Designing a helical minibinder for a tick lipid-recognition protein: worked problems

How can one small protein surface satisfy a patch that is greasy and positively charged at once? That is the chemical problem posed by the MD-2-related lipid-recognition domain-containing protein of hard ticks (Ixodidae). The chosen site mixes leucine, isoleucine, phenylalanine and proline side chains with an arginine and a lysine. A binder must bury the first group without leaving the second unanswered. The structures and binding effects described here all come from computer models, and none of them has been measured at the bench.

The target, which may be one domain of a longer protein: MIAAALLRTCVGVASASTQTASIRECFAGSASNILVIDDVTASNVKVGSTMTLNYSVELEKEVSGSPQLVFTMTSGSTELPCLGEVGSCTYDICGGTGNIEQQIASPWNNTCPIPPGDYSNSLVVKIPRLAGIFITTDSINVKIEGKNNGQSLGCVQFDIKVEK
The starting binder, a helical minibinder of 81 residues: GSSSSSEKLRAFMEMLREADEDVFAEMAEFFYQNTDDPRFRKEFQEFMKNPSDKNAREYFKEYLEEFVKEYFKNQGQQQQQ

Backbone model:
Amino acid sequence: MIAAALLRTCVGVASASTQTASIRECFAGSASNILVIDDVTASNVKVGSTMTLNYSVELEKEVSGSPQLVFTMTSGSTELPCLGEVGSCTYDICGGTGNIEQQIASPWNNTCPIPPGDYSNSLVVKIPRLAGIFITTDSINVKIEGKNNGQSLGCVQFDIKVEK
Amino acid sequence: GSSSSSEKLRAFMEMLREADEDVFAEMAEFFYQNTDDPRFRKEFQEFMKNPSDKNAREYFKEYLEEFVKEYFKNQGQQQQQ
């Protein structure tokens, strides 16, 4: 009986698993699809641990000026603030000097203009333990909006399970 | 339902009260990146000279507790700018 119960509990491994996000538009009939983020997977999403986020970016047009990615992360009704470089942060994707900004911008050498095309990227991000204050459920909604000079380039959202 | 600023302040103070060295450093770094208060930046830099010193950590923790209270009190003023 005890051995059978132990064999049915695979919970220890599932917490470090890779998950694939179901991507959706931020709003029905969202305006722009100039910058589209897709194929999102996340690995080792545990507070205090180093996670990996893989994704692709599709650019329909050349992007110049001062483009940004605006992240909004929420758990239930609680918004996660920008905790260093993780959370509801805004990233300059051309010319930014931050660690995460440079990782995001690495496919185009952190330089504008960004040619149209398809880009694959992988971010390595330490999730600060402080994030635990703001994670009130077992998941985080992540909204990512591309902006350039105040104009939306596109916006996607998805949910990621998080272990505390 | 109560004010989100008040709830966040309470959560921060609780975490700071029970913070180990890693969490304490994360909280200090968070505020260092989110304030241009010259006294906070000076106190942070002094703490970082010897962050494992127990007396330095206790002093900075007391300072940080007061700073966190002021930070959330002033949050609405910054948003109106």

On the target, Leu130, Ile133 and Phe134 lie on a helix that also carries Arg129. Pro128 sits in the loop just before it, Pro81 and Leu83 are in another loop, and Lys126 is on a strand. In the starting model, helix 1 of the binder places Phe12 and Met15 against target Leu130 and Ile133. Asp20, in the loop after helix 1, forms a salt bridge with target Arg129. On helix 2, Val23 touches Arg129, Glu26 touches Pro128 and hydrogen-bonds to the backbone of Arg129 and Leu130, Met27 covers Leu130, and Phe30 reaches Pro81, Leu83 and Leu130.

Each problem below changes the template, meaning the best design so far. Try to answer before reading the result.

1. Residue 22 sits near the start of binder helix 2. What happens with the edit Asp22 to Glu, which keeps the negative charge and lengthens the side chain?
Result: The edit is predicted to improve binding by a large margin, and Glu22 joins the template. Asp22 has no lasting contact with the target, whereas Glu22 forms salt bridges with target Lys126 and Arg129. The likely reason is reach, since glutamate carries the same charge on a longer side chain. Binder Ala11 also comes to rest on target Ile133.

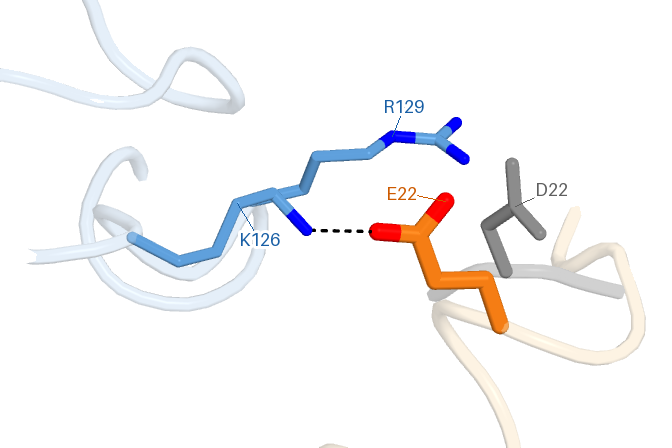
The edit Asp22 to Glu, with the old side chain in gray, the new one in orange and target residues Lys126 and Arg129 in blue. Each close-up shows one of several predicted models, with close polar atoms joined by dashes; the text goes by what most predictions agree on, which may be fewer bonds.

2. Does position 22 need its charge? The next variant tests the edit Glu22 to Val, putting a short, greasy side chain there.
Result: Binding is predicted to weaken, so Glu22 stays. The salt bridges to target Lys126 and Arg129 disappear, and Val22 makes no steady contact in their place. Binder Phe30 gains contact with target Phe134, but Met27 loses Leu130. An uncharged side chain cannot pair with the two basic residues, which probably accounts for at least part of the loss.

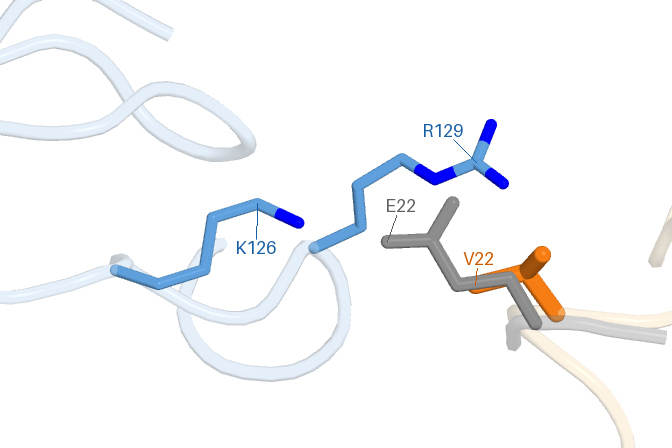
The edit Glu22 to Val, shown with target residues Lys126 and Arg129.

3. Phe12 lies on binder helix 1. Can its ring take on a hydroxyl group, through the edit Phe12 to Tyr?
Result: This edit is predicted to be very harmful, and the template keeps Phe12. In the template, Phe12 rests against target Leu130, Ile133 and Phe134, an entirely hydrophobic set of neighbors. With Tyr12 the model no longer settles on a trustworthy placement, so the new contacts cannot be read. The added polar group is a plausible cause, because the ring is otherwise much the same.

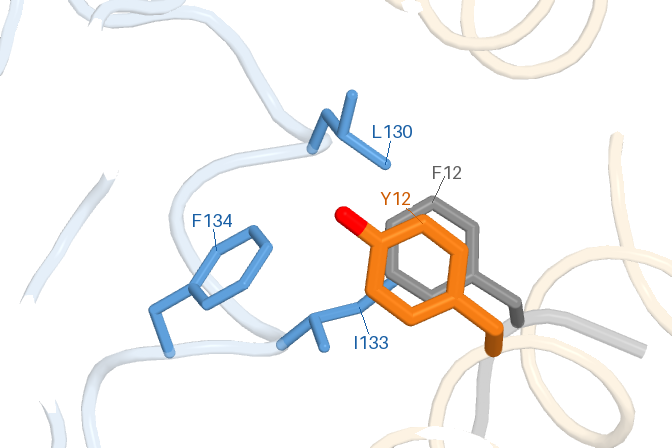
The edit Phe12 to Tyr, shown with target residues Leu130, Ile133 and Phe134.

4. Two edits on binder helix 2 arrive together: Val23 to Phe, which adds bulk, and Gln33 to Leu, which swaps a polar side chain for a greasy one. Does the pair help?
Result: The pair is predicted to impair binding severely, and neither edit is kept. In the template, Val23 touches target Arg129, while Gln33 lies against target Gly84 and hydrogen-bonds to its backbone. Leucine cannot make that side-chain hydrogen bond, and phenylalanine is much larger than valine. Either change could matter, but the variant has no reliable pose and does not separate them.

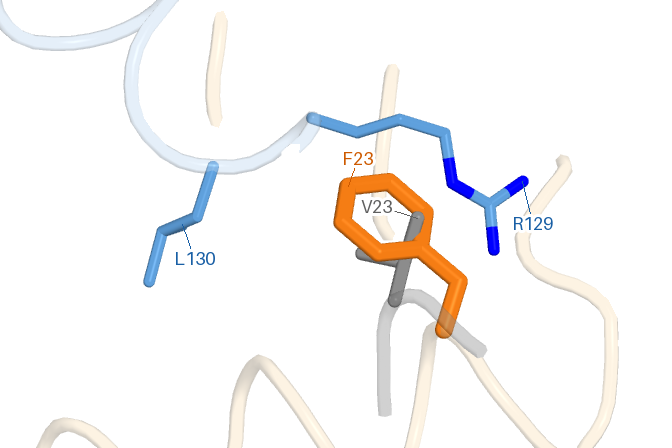
The edit Val23 to Phe, shown with target residues Arg129 and Leu130.

5. Lys8 is on binder helix 1, one turn before Phe12. What does the edit Lys8 to Met do, trading a charge for a flexible hydrophobic side chain?
Result: It is predicted to strengthen binding, and Met8 enters the template alongside Glu22. Lys8 has no steady partner on the target, while Met8 settles against target Ile133 and Phe134. This looks like a simple match of greasy with greasy, extending the hydrophobic face of helix 1.

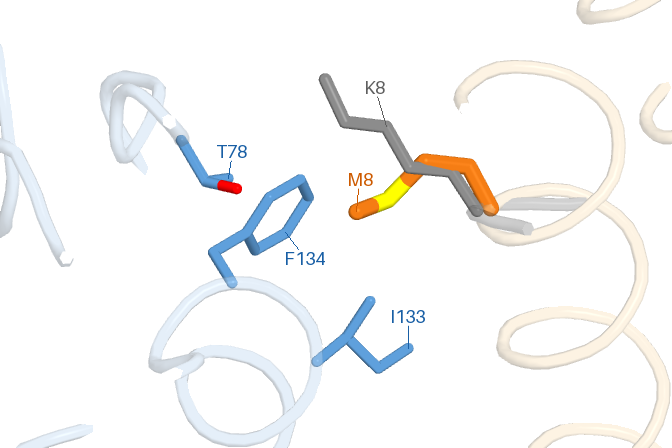
The edit Lys8 to Met, shown with target residues Thr78, Ile133 and Phe134.

6. Glu26 lies in the middle of the binding face of helix 2. How much rests on its side chain? The edit Glu26 to Ala removes nearly all of it.
Result: A great deal, it seems, because the edit is predicted to be severely harmful and Glu26 is retained. Glu26 touches target Pro128, Arg129 and Leu130, and hydrogen-bonds to the backbone of the last two. Ala26 keeps only a faint touch on Leu130. The salt bridges from binder Asp20 and Glu22 to Arg129 go as well, along with Met27's contact with Leu130. Alanine is too short and nonpolar to replace glutamate's hydrogen bonds, which probably starts the damage.

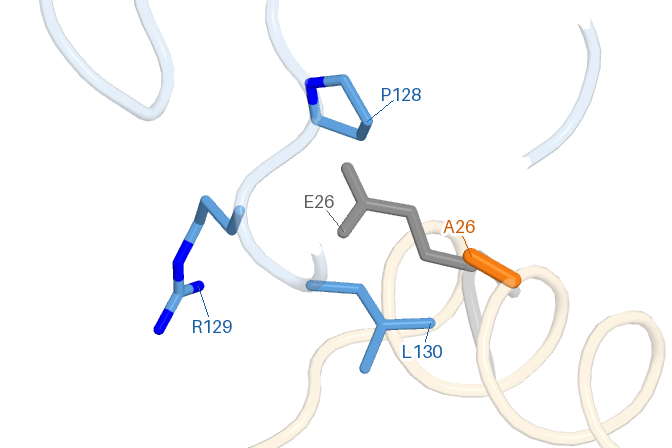
The edit Glu26 to Ala, shown with target residues Pro128, Arg129 and Leu130.

7. Glu46 is on binder helix 3. Does shortening it by the edit Glu46 to Asp matter?
Result: Hardly at all: the edit is predicted to be harmless, with binding about the same, and the template keeps Glu46. Neither side chain has a steady contact with the target. With the charge also preserved, a small effect is unsurprising.

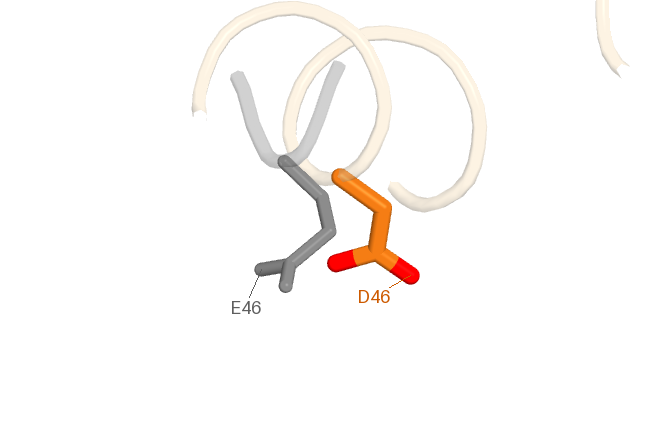
The edit Glu46 to Asp, at a place where no target residue is close enough to be drawn.

8. The next variant combines Met8 to Ala, on helix 1, with Asp20 to Trp, in the loop that follows. Can a smaller side chain at one site and a large aromatic one at the other serve the interface?
Result: Together they are predicted to weaken binding greatly, and both are dropped. Met8 covers target Ile133 and Phe134, and Asp20 pairs with target Arg129. Alanine offers far less greasy surface, and tryptophan has no negative charge, so both contacts are at risk. No dependable pose emerges, and the share owed to each edit stays unknown.

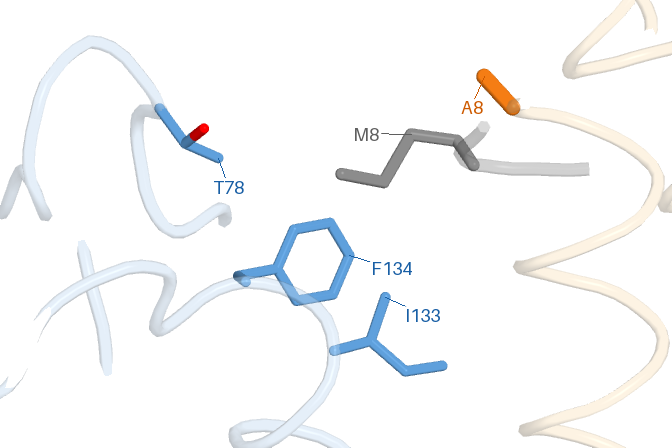
The edit Met8 to Ala, with the variant laid onto the earlier design's pose and target residues Thr78, Ile133 and Phe134 shown.

9. Binder helix 2 now takes Val23 to Thr, a similar size but more polar, together with Asn34 to Asp, which adds a negative charge near the helix's far end. What follows?
Result: The pair is predicted to be very harmful, and the template is unchanged. Thr23 still touches target Arg129, just as Val23 does. Asn34 only grazes target Cys82, and Asp34 has no steady contact. Elsewhere, binder Glu26 loses its contact with Arg129 and Met27 loses Leu130. These losses fit a weaker interface, but the contacts do not show which edit causes them.

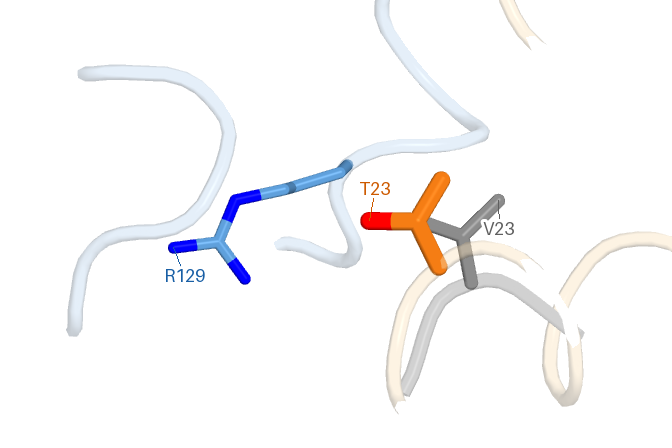
The edit Val23 to Thr, shown with target residue Arg129.

10. Met27 is next to Glu26 on binder helix 2. Would another acid be welcome here, through the edit Met27 to Asp?
Result: No. The edit is predicted to impair binding severely, and Met27 remains. Met27 rests on target Leu130, and with Asp27 the model finds no pose worth trusting. A short, charged side chain is a poor substitute for a greasy one against leucine, which is the probable reason.

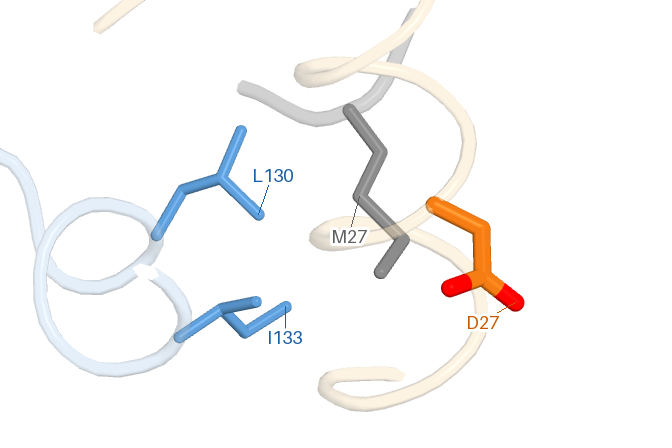
The edit Met27 to Asp, with the variant laid onto the earlier design's pose and target residues Leu130 and Ile133 shown.

11. Ala11 is on binder helix 1, beside Phe12. Does a larger greasy side chain, from the edit Ala11 to Leu, gain anything?
Result: Binding is predicted to stay about level, so the edit counts as harmless and is not carried forward. Both Ala11 and Leu11 lie against target Ile133. The extra bulk is tolerated, but it brings no new partner, which may be why nothing is gained.

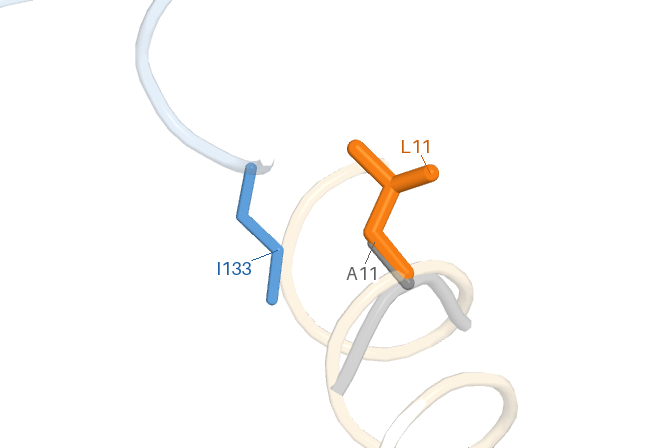
The edit Ala11 to Leu, shown with target residue Ile133.

12. Two more edits on binder helix 2 are made at once: Glu26 to Gly, which removes the side chain, and Phe30 to Leu, which replaces an aromatic ring with a smaller greasy group. How does the variant fare?
Result: It is predicted to bind far less well, and the template keeps Glu26 and Phe30. Glu26 supplies the contacts and hydrogen bonds described in problem 6, while Phe30 covers target Pro81, Leu83, Leu130 and Phe134. The model gives no confident arrangement for the variant. Glycine, like alanine, cannot replace the glutamate side chain, so that loss alone could be serious; the effect of Leu30 is not isolated.

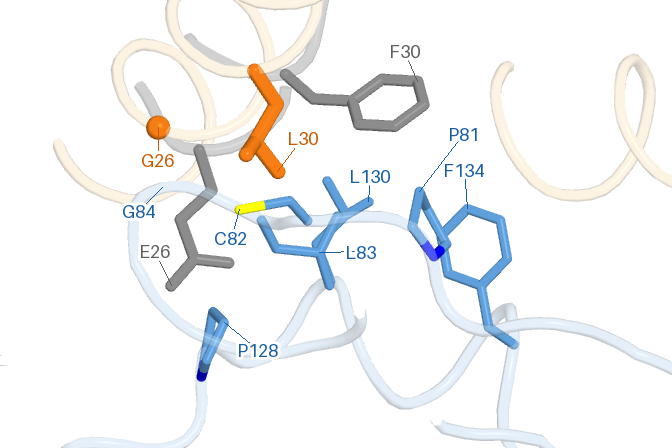
The edits Glu26 to Gly and Phe30 to Leu, with the variant laid onto the earlier design's pose and target residues including Pro81, Leu83, Pro128 and Leu130 shown.

13. Asp20 sits in the loop between binder helices 1 and 2. Since loops often accept proline, is the edit Asp20 to Pro acceptable?
Result: It is predicted to weaken binding, and Asp20 stays. The salt bridge from Asp20 to target Arg129 is lost, and Pro20 makes no steady contact. Binder Glu26 also gives up its touch on Arg129. Proline carries no charge to offer the arginine, a likely contributor to the loss.

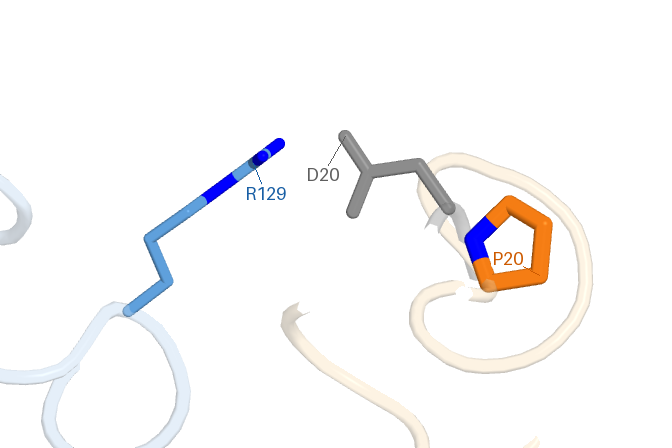
The edit Asp20 to Pro, shown with target residue Arg129.

14. What if Asp20 to Ala, in the same loop, is paired with Phe30 to Leu on helix 2?
Result: The combination is predicted to be badly harmful, and neither edit is adopted. The template's Asp20 pairs with target Arg129, and its Phe30 covers Pro81, Leu83, Leu130 and Phe134. Alanine has no charge for the arginine, and leucine is smaller than phenylalanine and lacks its ring. The variant has no pose firm enough to show what remains, and the two effects cannot be told apart.

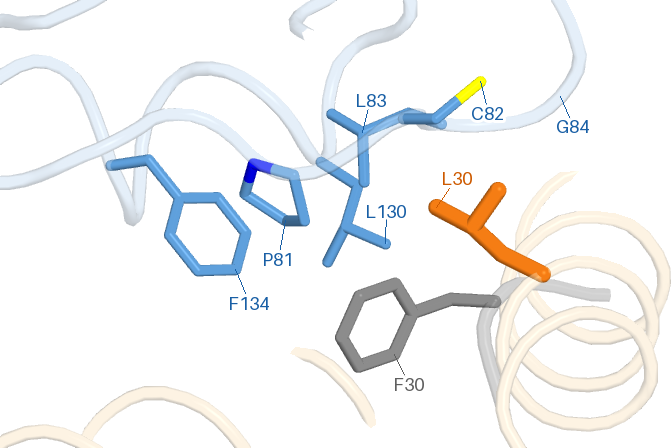
The edit Phe30 to Leu, with the variant laid onto the earlier design's pose and target residues including Pro81, Leu83, Leu130 and Phe134 shown.

15. Is it the charge of Asp20 that counts, or its size? The edit Asp20 to Asn keeps the size nearly constant and removes the charge.
Result: Binding is predicted to be impaired, and Asp20 is kept again. Asn20 has no steady contact where Asp20 has a salt bridge with target Arg129. Binder Glu22 and Glu26 also lose contact with Arg129, and Met27 lets go of Leu130. Because the shapes are so alike, the missing charge is the natural suspect.

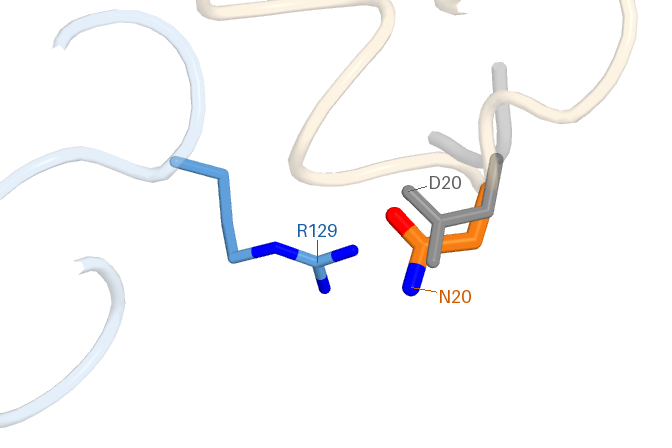
The edit Asp20 to Asn, shown with target residue Arg129.

16. Two conservative edits on binder helix 2 come together: Phe24 to Leu and Glu29 to Asp. Do they change anything?
Result: The pair is predicted to improve binding, and Leu24 and Asp29 both join the template. None of the four side chains, old or new, holds a steady contact with the target. The contacts therefore do not explain the gain, and it cannot be assigned to either edit.

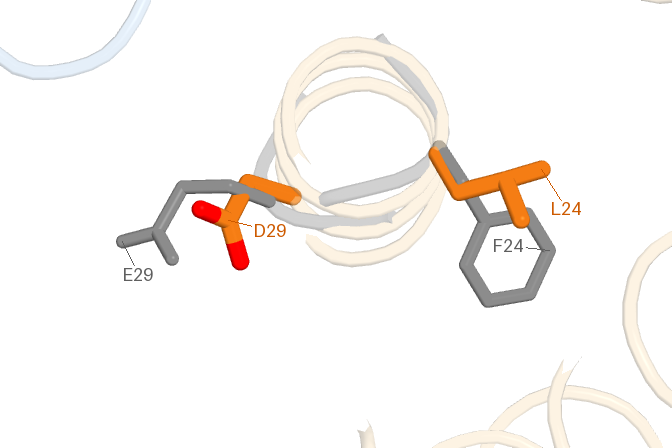
The edits Glu29 to Asp and Phe24 to Leu, at a place where no target residue is close enough to be drawn.

17. On binder helix 3, what does the edit Arg41 to Lys do, exchanging one positive side chain for another?
Result: The edit is predicted to be harmless, leaving binding about the same, and Arg41 stays. Neither residue has a steady partner on the target, and the charge is unchanged, so little difference is expected.

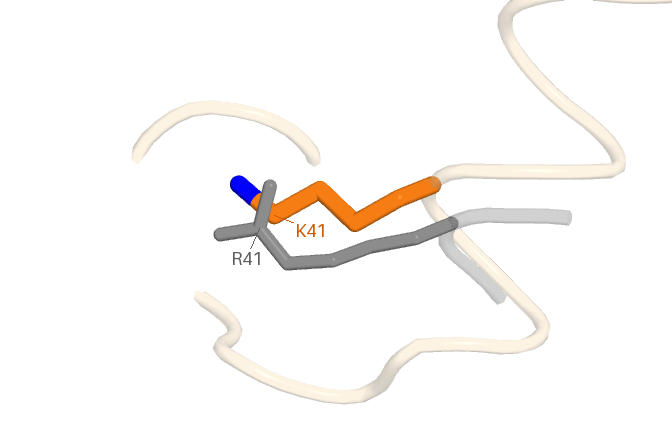
The edit Arg41 to Lys, at a place where no target residue is close enough to be drawn.

18. Asn55 is on binder helix 4. Does trimming it, with the edit Asn55 to Ala, alter the outcome?
Result: Predicted binding holds about steady, so this edit too is harmless, and it is not carried forward. Asn55 has no steady contact with the target, and neither does Ala55. A polar group with no partner there can apparently be removed at little cost.

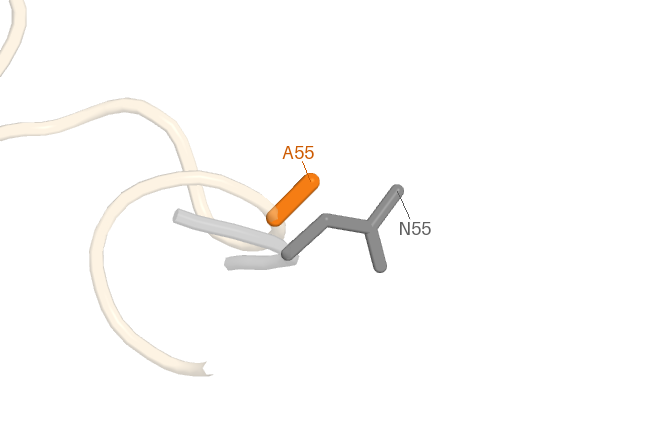
The edit Asn55 to Ala, at a place where no target residue is close enough to be drawn.

The best design overall is the template left by problem 16. It differs from the starting binder by Lys8 to Met, Asp22 to Glu, Phe24 to Leu and Glu29 to Asp, and its predicted binding is far better than the start's.

The final binder: GSSSSSEMLRAFMEMLREADEEVLAEMADFFYQNTDDPRFRKEFQEFMKNPSDKNAREYFKEYLEEFVKEYFKNQGQQQQQ

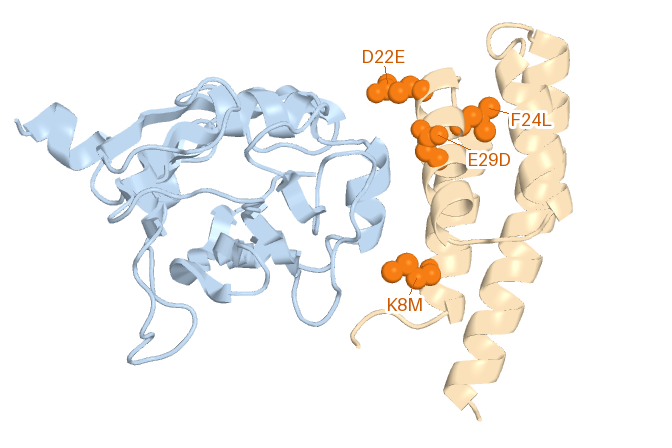
The whole final complex, with the target in pale blue, the binder in pale orange and the side chains that differ from the start as orange spheres.

What does this target want from a binder? The predictions favor two kinds of side chain, each kept to its own place.

Against target Leu130, Ile133 and Phe134, they favor a greasy face on helix 1, built from Met8, Ala11, Phe12 and Met15. Position 12 wants a plain aromatic ring, since even tyrosine is predicted to be very harmful. Position 8 gains from methionine over lysine, while position 11 accepts alanine or leucine equally. Met15 is never varied, so its importance is inferred only from its contacts. On helix 2, Met27 should stay greasy to cover Leu130, and aspartate there should be avoided. Phe30 spans Pro81, Leu83, Leu130 and Phe134. Leucine at this position appears only in failing pairs, so keeping phenylalanine is prudent rather than proven.

Around target Arg129 and Lys126, the predictions favor acids. Position 20 wants aspartate, as both asparagine and proline weaken predicted binding. Position 22 wants glutamate, which does better than the shorter aspartate or the uncharged valine. Glu26 has a different task, hydrogen-bonding to the target backbone while touching Pro128, Arg129 and Leu130, and cutting it back to alanine is predicted to be severely harmful. Val23 is best left alone for now, although its replacements were tested only alongside other edits, and the same caution covers Gln33.

Positions 41, 46 and 55, which have no steady contact with the target, tolerate the mild edits tried. The gain from Leu24 and Asp29 is a reminder that contacts do not explain every prediction.